Biochemist: How does a minibinder cover exposed hydrophobic side chains when charged groups, mostly carboxylates, lie right beside them? That is the problem at this site on a GGDEF domain-containing protein from Pseudomonadota.

The target sequence is MPNRALFFDRFQQVIAQSLRNKKKTALLFIDLDGFKRVNDTLGHDAGDSVLKAVANRLTSLVRKSDTVARLGGDEFVLLLREVELVQDVLNMAQKIIDTLGKKVQLESGEAPKIGASIGISICPDNGVNLDELLMAADQAMYQSKERGKNTFTLAAVIEK

The starting binder is MSVEEAREKLRKQLEKMRELFGDDVLFGMENPESLLELKKKEPKRFERFINWLMRLLVRKAIENGEEEKKELIIEEFKKLKKAFFEVVEAMKKQ

The two are predicted to dock like this:
């Protein structure tokens, strides 16, 4: 995965380009449901293998121009550029949930399953600044957890 | 303190936090210029974002059964905010 500085720079560039091109950018904040249980029951090495599998699956689902980054622990962020329709982002979020819900085959022979709770923010609908977009997606992801996990929530547009 | 000295303190604090909490804890902080600019231009937005990052890290520690790290995280974020403040203040004196 790219380092943290590269991720921040890429976000800034994509935001600026989206505004210039009048195209939307989607930020997906992803938290793995049940990851603590994998670590607690199968150990730290199993957890690391799950994280690698998730990263590989996410990278395979997005275009080369899109960005996948790990924030820490069991959290990932996706940046989808040049979004024509918000519905396409919602379809991608569901595809991510379906793909990440597949068993992860470990060398131990065990095959744990996890879920994903996703929050989605849209530039410019939810803001044009990185900090605002991240916080909106995080809040939406928390709502997904409250709605029963293993789902997605689109951040609400907040009127001034 | 000179801007150079203040920037070095900020760099050292970021590196310390990376060692304590991992590279992922402060995504985007390897190059703090965007956050320094935010601190300068919109300090209330900076404060909200930094506090959000702190709360995110605390939340993850609690979820992982590492509640004892909460006070350490809060203390290190206080030091981080002070380091950002010192860089901005040093810039004003130049």
């Amino acid at each position: 995965m790219p380092n943290r500085a590269l991720f921040f720079d890429r976000f800034q560039q994509v935001i600026a380009q989206s505004l210039r091109n009048k195209k939307k950018t989607a930020l997906l904040f992803i938290d793995l449901d049940g990851f603590k249980r994998v670590n607690d029951t199968l150990g730290h090495d199993a957890g690391d293998s799950v994280l690698k599998a998730v990263a590989n699956r996410l990278t395979s689902l997005v275009r080369k121009s899109d960005t996948v980054a790990r924030l820490g622990g069991d959290e990932f962020v996706l940046l989808l550029r040049e979004v024509e329709l918000v519905q396409d982002v919602l379809n991608m979020a569901q595809k991510i949930i379906d793909t990440l819900g597949k068993k992860v085959q470990l060398e131990s022979g065990e095959a744990p399953k996890i879920g994903a709770s996703i929050g989605i923010s849209i530039c410019p609908d939810n803001g044009v600044n990185l900090d605002e977009l991240l916080m909106a997606a995080d809040q939406a992801m928390y709502q997904s957890k409250e709605r029963g996990k293993n789902t997605f929530t689109l951040a609400a547009v907040i009127e001034k | 303190m000179s801007v150079e000295e203040a920037r070095e303190k900020l760099r050292k604090q970021l590196e310390k936090m990376r060692e304590l909490f991992g590279d992922d804890v402060l995504f985007g902080m390897e190059n703090p210029e965007s956050l320094l600019e935010l601190k300068k231009k919109e300090p209330k937005r900076f404060e909200r974002f930094i506090n959000w990052l702190m709360r995110l890290l605390v939340r993850k520690a609690i979820e992982n059964g590492e509640e004892e790290k909460k006070e350490l995280i809060i203390e290190e974020f206080k030091k981080l905010k002070k380091a950002f403040f010192e860089v901005v203040e040093a810039m004003k004196k130049q």

Structural biologist: All structures and outcomes here are computed predictions, with no binding measurements behind them. Initially, a binder loop sets Phe27 against target Arg4, Phe7 and Leu71. The binder's third helix lays Phe49 and Trp52 around target Leu134, with basic residues reaching nearby carboxylates.

Biochemist: Call the best binder so far the parent sequence. What does p.Gly28Met/p.Arg59Tyr do to it?

Structural biologist: Predicted binding is greatly reduced, and the binder cannot be placed reliably. Tyrosine cannot form Arg59's salt bridges to target Glu75 and Asp138, while methionine adds bulk to the loop near target Arg4 and Phe8. Either could be responsible.

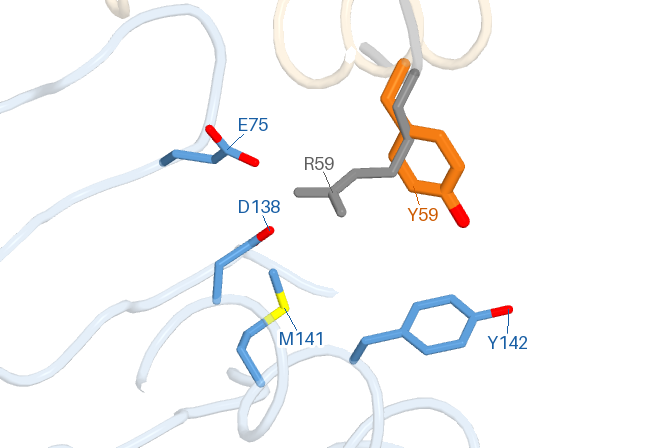
Binder p.Arg59Tyr, overlaid on the parent pose, with the old side chain gray, the new one orange, and target Glu75, Asp138, Met141 and Tyr142 blue. Throughout, dashed lines are the polar contacts of just the one model drawn; some don't hold up in repeat predictions, and the text doesn't count them.

Biochemist: And p.Leu56Asp, in the third helix?

Structural biologist: Predicted affinity falls sharply, with no dependable pose. Leucine grazes target Phe29 and Glu75, so a carboxylate here probably meets repulsion.

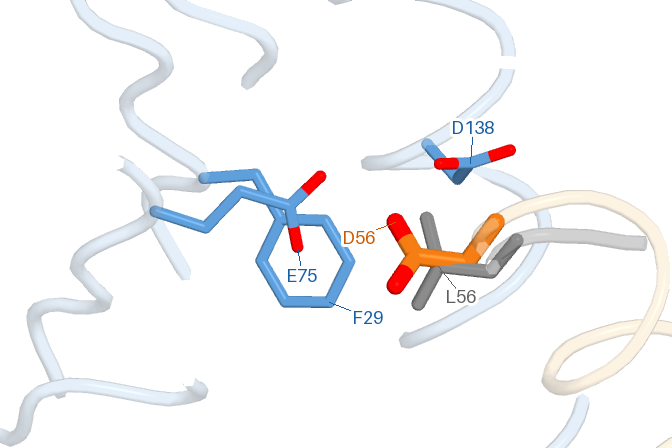
Binder p.Leu56Asp with target Phe29, Glu75 and Asp138.

Biochemist: What about p.Asp24Glu in the loop?

Structural biologist: Predicted binding is essentially unchanged, so the parent sequence stays. The longer acid still rests on target Gly72, but trades a salt bridge with target Arg70 for a hydrogen bond to the target's Gly73 backbone.

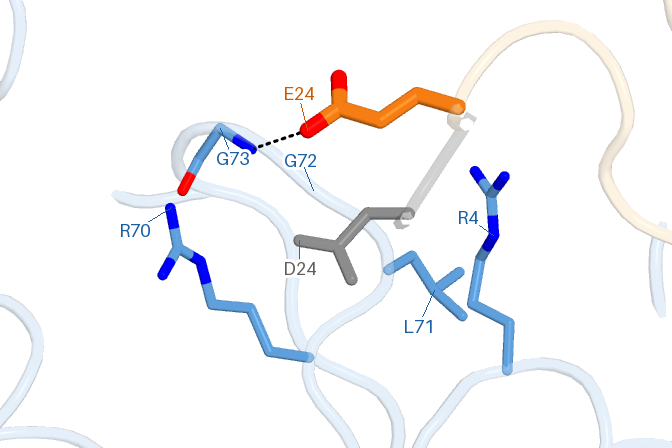
Binder p.Asp24Glu with target Arg70, Gly72 and Gly73.

Biochemist: How does p.Phe27Tyr fare?

Structural biologist: It is predicted to be tolerated, without enough benefit to be kept. The ring moves from target Arg4 and Phe7 to Phe8 and Phe29, retaining Leu71. It hydrogen-bonds to target Glu75, which loses its salt bridge with binder Arg59, perhaps an even trade.

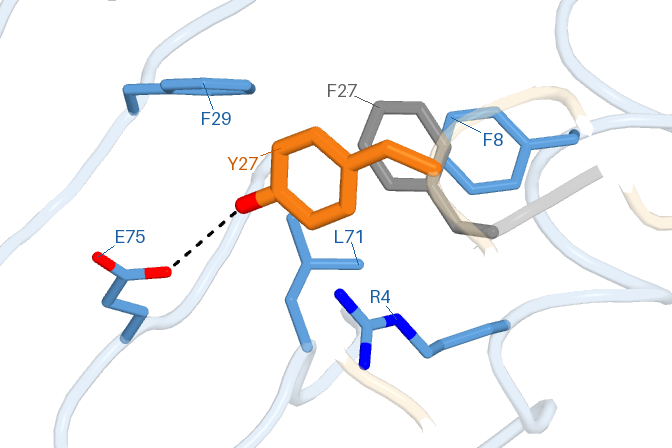
Binder p.Phe27Tyr, with the old binder overlaid on the new pose, beside target Phe8, Phe29, Leu71 and Glu75.

Biochemist: What if p.Asp24Asn removes a loop charge?

Structural biologist: Predicted affinity stays about level, and the variant is set aside. Asparagine only brushes the target, suggesting that the salt bridge to target Arg70 is dispensable.

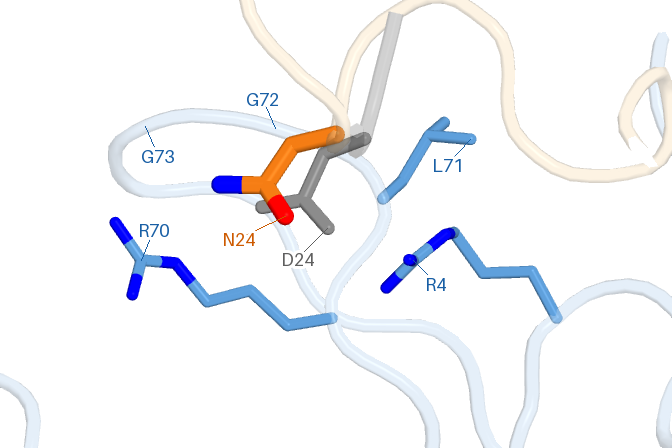
Binder p.Asp24Asn with target Arg4, Arg70 and Gly72.

Biochemist: And p.Phe49Asp on the helix?

Structural biologist: That is predicted to be damaging, and the placement becomes uncertain. Phenylalanine lies against target Asp131 and Leu134; aspartate presumably sacrifices that packing and brings like charges together.

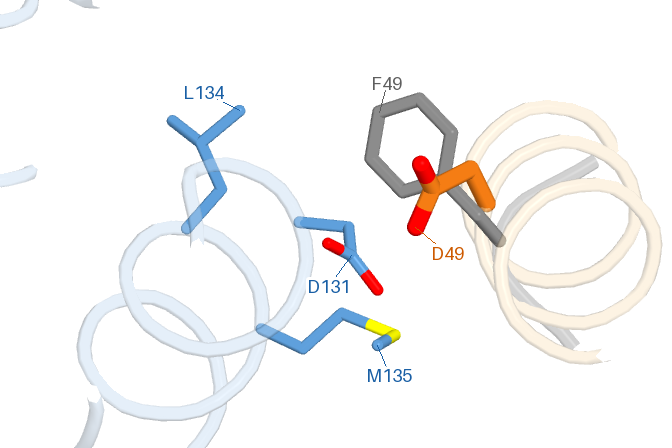
Binder p.Phe49Asp, overlaid on the parent pose, with target Asp131, Leu134 and Met135.

Biochemist: What does p.Arg48Pro do in that helix?

Structural biologist: Predicted binding is improved, and this becomes the parent sequence. Both residues merely skim target Met135, though binder Arg45 gains a hydrogen bond to target Asn129. Proline restricts the backbone, so the benefit may come through local geometry.

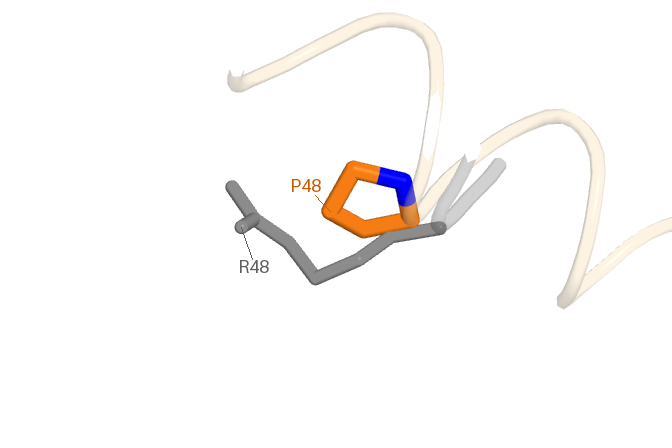
Binder p.Arg48Pro, with no target residue near enough to draw.

Biochemist: How about p.Leu56Arg?

Structural biologist: Predicted affinity rises, and the substitution is carried forward. A glancing contact with target Glu75 becomes a salt bridge, and binder Asp24 pairs with target Arg4. Given the aspartate result, charge complementarity is a likely explanation.

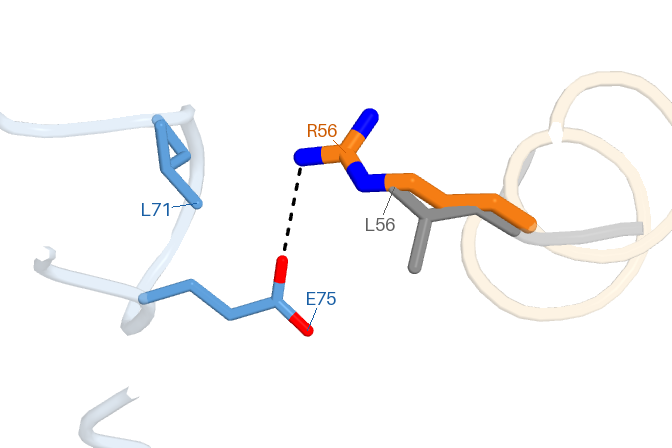
Binder p.Leu56Arg with target Leu71 and Glu75.

Biochemist: And p.Trp52Ile?

Structural biologist: It is predicted to be severely damaging, leaving no trustworthy pose. Tryptophan covers target Phe29, Leu134 and Met135 and hydrogen-bonds to target Asp138. The smaller, branched isoleucine probably cannot span that surface.

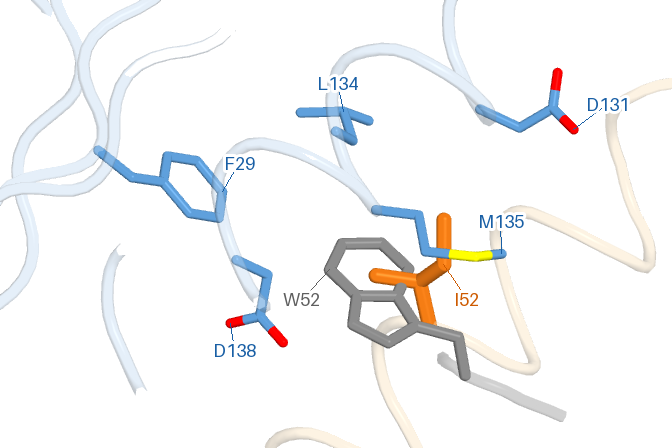
Binder p.Trp52Ile with target Phe29, Leu134, Met135 and Asp138.

Biochemist: What happens with p.Arg56Val?

Structural biologist: Predicted affinity falls steeply. The salt bridge to target Glu75 disappears, and valine finds no lasting contact. It seems to lack both reach and charge.

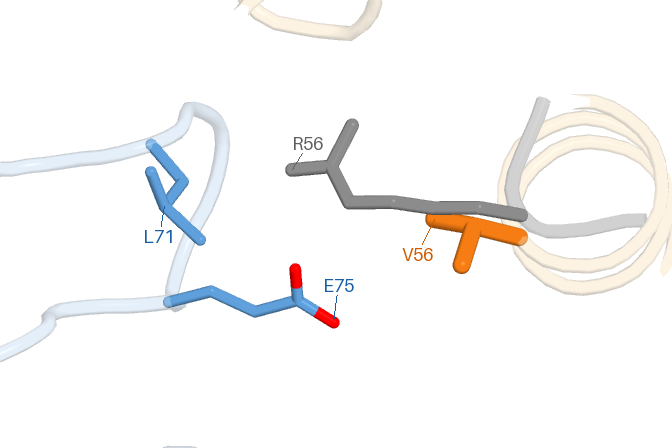
Binder p.Arg56Val with target Leu71 and Glu75.

Biochemist: And with p.Pro48Ile?

Structural biologist: Predicted binding is reduced. Yet isoleucine sits more fully against target Met135, and binder Arg56 and Lys60 gain salt bridges to target Asp138 and Asp31, respectively. The contacts do not explain this result.

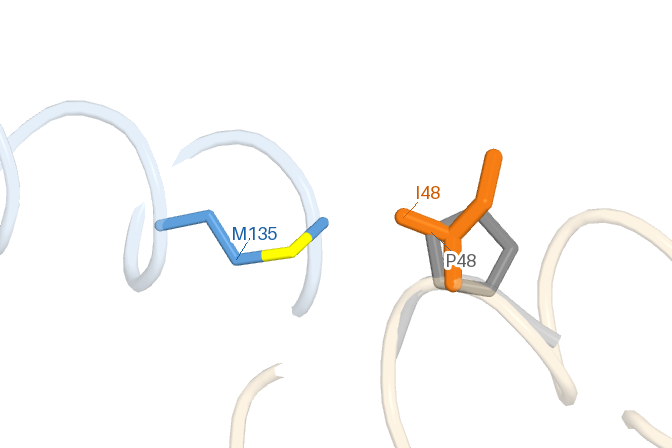
Binder p.Pro48Ile with target Met135.

Biochemist: What about p.Phe27Tyr/p.Trp52Phe?

Structural biologist: The pair is predicted to be advantageous and joins the parent sequence. Tyr27 keeps target Phe8 but leaves target Arg4 and Leu71 for Leu130. Phe52 still meets target Met135 and Asp138, without tryptophan's hydrogen bond or wider reach. The backbones of binder Val25 and Leu26 now hydrogen-bond to target Arg4, replacing its salt bridges to binder Asp24 and Glu30. Tyr27 alone is neutral in an earlier background and Phe52 is never isolated, so neither gets sole credit.

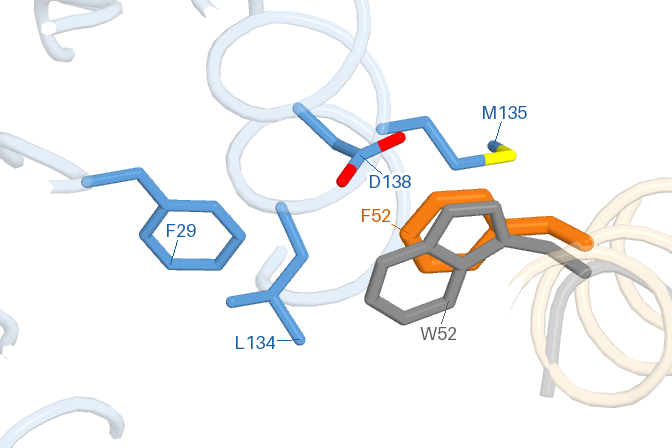
Binder p.Trp52Phe with target Phe29, Leu134, Met135 and Asp138.

Biochemist: How does p.Val25Arg fare in the loop?

Structural biologist: Predicted binding is strongly reduced. Binder residues 25 and 26 lose their backbone hydrogen bonds to target Arg4, and Leu26 comes away from target Phe8 and Leu71. A positive charge near that arginine may unsettle the loop.

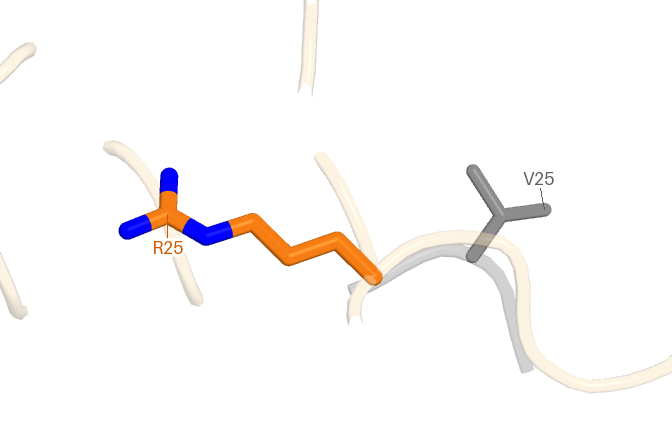
Binder p.Val25Arg, with no target residue within drawing range.

Biochemist: And the charge reversal p.Lys60Asp?

Structural biologist: Predicted affinity hardly moves, and the parent sequence stands. This helix position loses salt bridges to target Asp74 and Glu75 and puts an acid near the latter. A new hydrogen bond from binder Glu63 to target Tyr142 may compensate, or those bridges may contribute little.

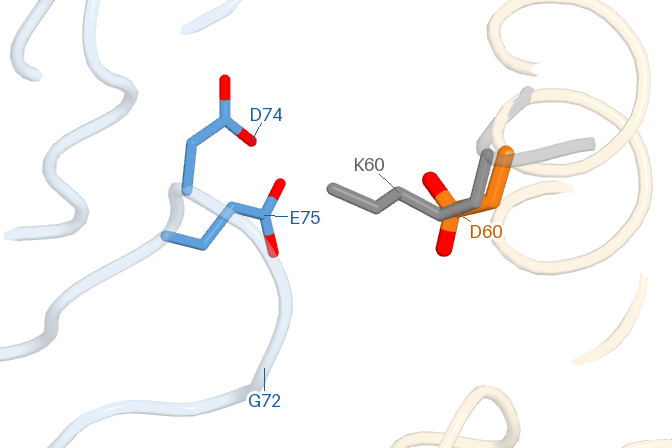
Binder p.Lys60Asp with target Gly72, Asp74 and Glu75.

Biochemist: What follows from p.Phe46Tyr/p.Phe52Tyr?

Structural biologist: A large fall in predicted affinity. Neither ring at helix position 46 makes steady contact with the target, while Tyr52 keeps its packing and adds a hydrogen bond to target Asp138. However, the binder shifts, and its Val25 and Leu26 lose their backbone bonds to target Arg4. Either hydroxyl could be the cause.

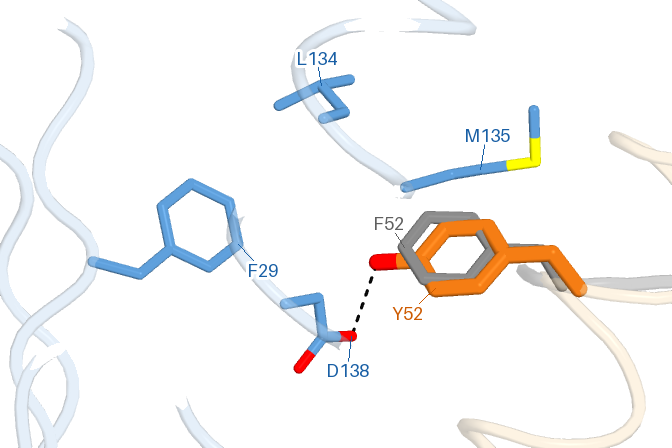
Binder p.Phe52Tyr with target Phe29, Leu134, Met135 and Asp138.

Biochemist: And the reversion p.Pro48Arg?

Structural biologist: It is predicted to be highly damaging. Contact with target Met135 stays marginal. Binder Tyr27 gains packing, but Val25 loses its bond to target Arg4, and Leu26 leaves target Phe8 and Leu71. Proline may therefore help seat the loop indirectly.

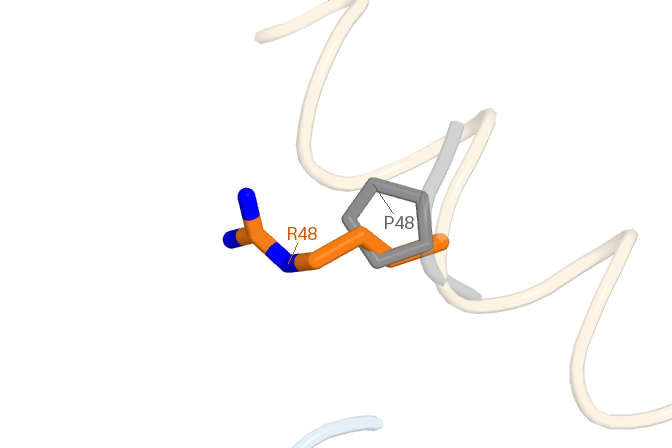
Binder p.Pro48Arg, with no target residue close enough to show.

Biochemist: Which design comes out best overall?

Structural biologist: The one carrying p.Phe27Tyr/p.Arg48Pro/p.Trp52Phe/p.Leu56Arg. Its predicted binding is greatly improved over the start, and its interface is modelled with confidence.

Its sequence is MSVEEAREKLRKQLEKMRELFGDDVLYGMENPESLLELKKKEPKRFEPFINFLMRRLVRKAIENGEEEKKELIIEEFKKLKKAFFEVVEAMKKQ

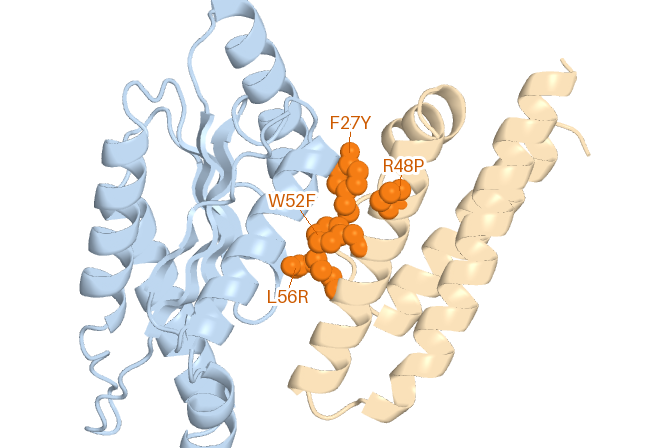
The final complex, with the target pale blue, the binder pale orange, and side chains that differ from the start as orange spheres.

Biochemist: So what does this target want from a binder?

Structural biologist: The predictions favor a helix with aromatic rings at 49 and 52 over target Leu134 and Met135, arginine at 56 facing target Glu75 and Asp138, and proline at 48, despite its scant contact. Binder Arg45 and Arg59 pair with target Asp131 and Asp138, though neither is varied alone. They also favor a loop whose backbone hydrogen-bonds to target Arg4, with binder Leu26 and Tyr27 covering target Phe8.

Binder positions 24 and 60 appear forgiving. The predictions argue against aspartate at 49 or 56, valine at 56, isoleucine at 52, arginine at 25, tyrosines at 46 and 52 together, and replacing Pro48. An added hydrogen bond or salt bridge does not guarantee higher predicted affinity, so judge each substitution by how both helix and loop sit afterwards.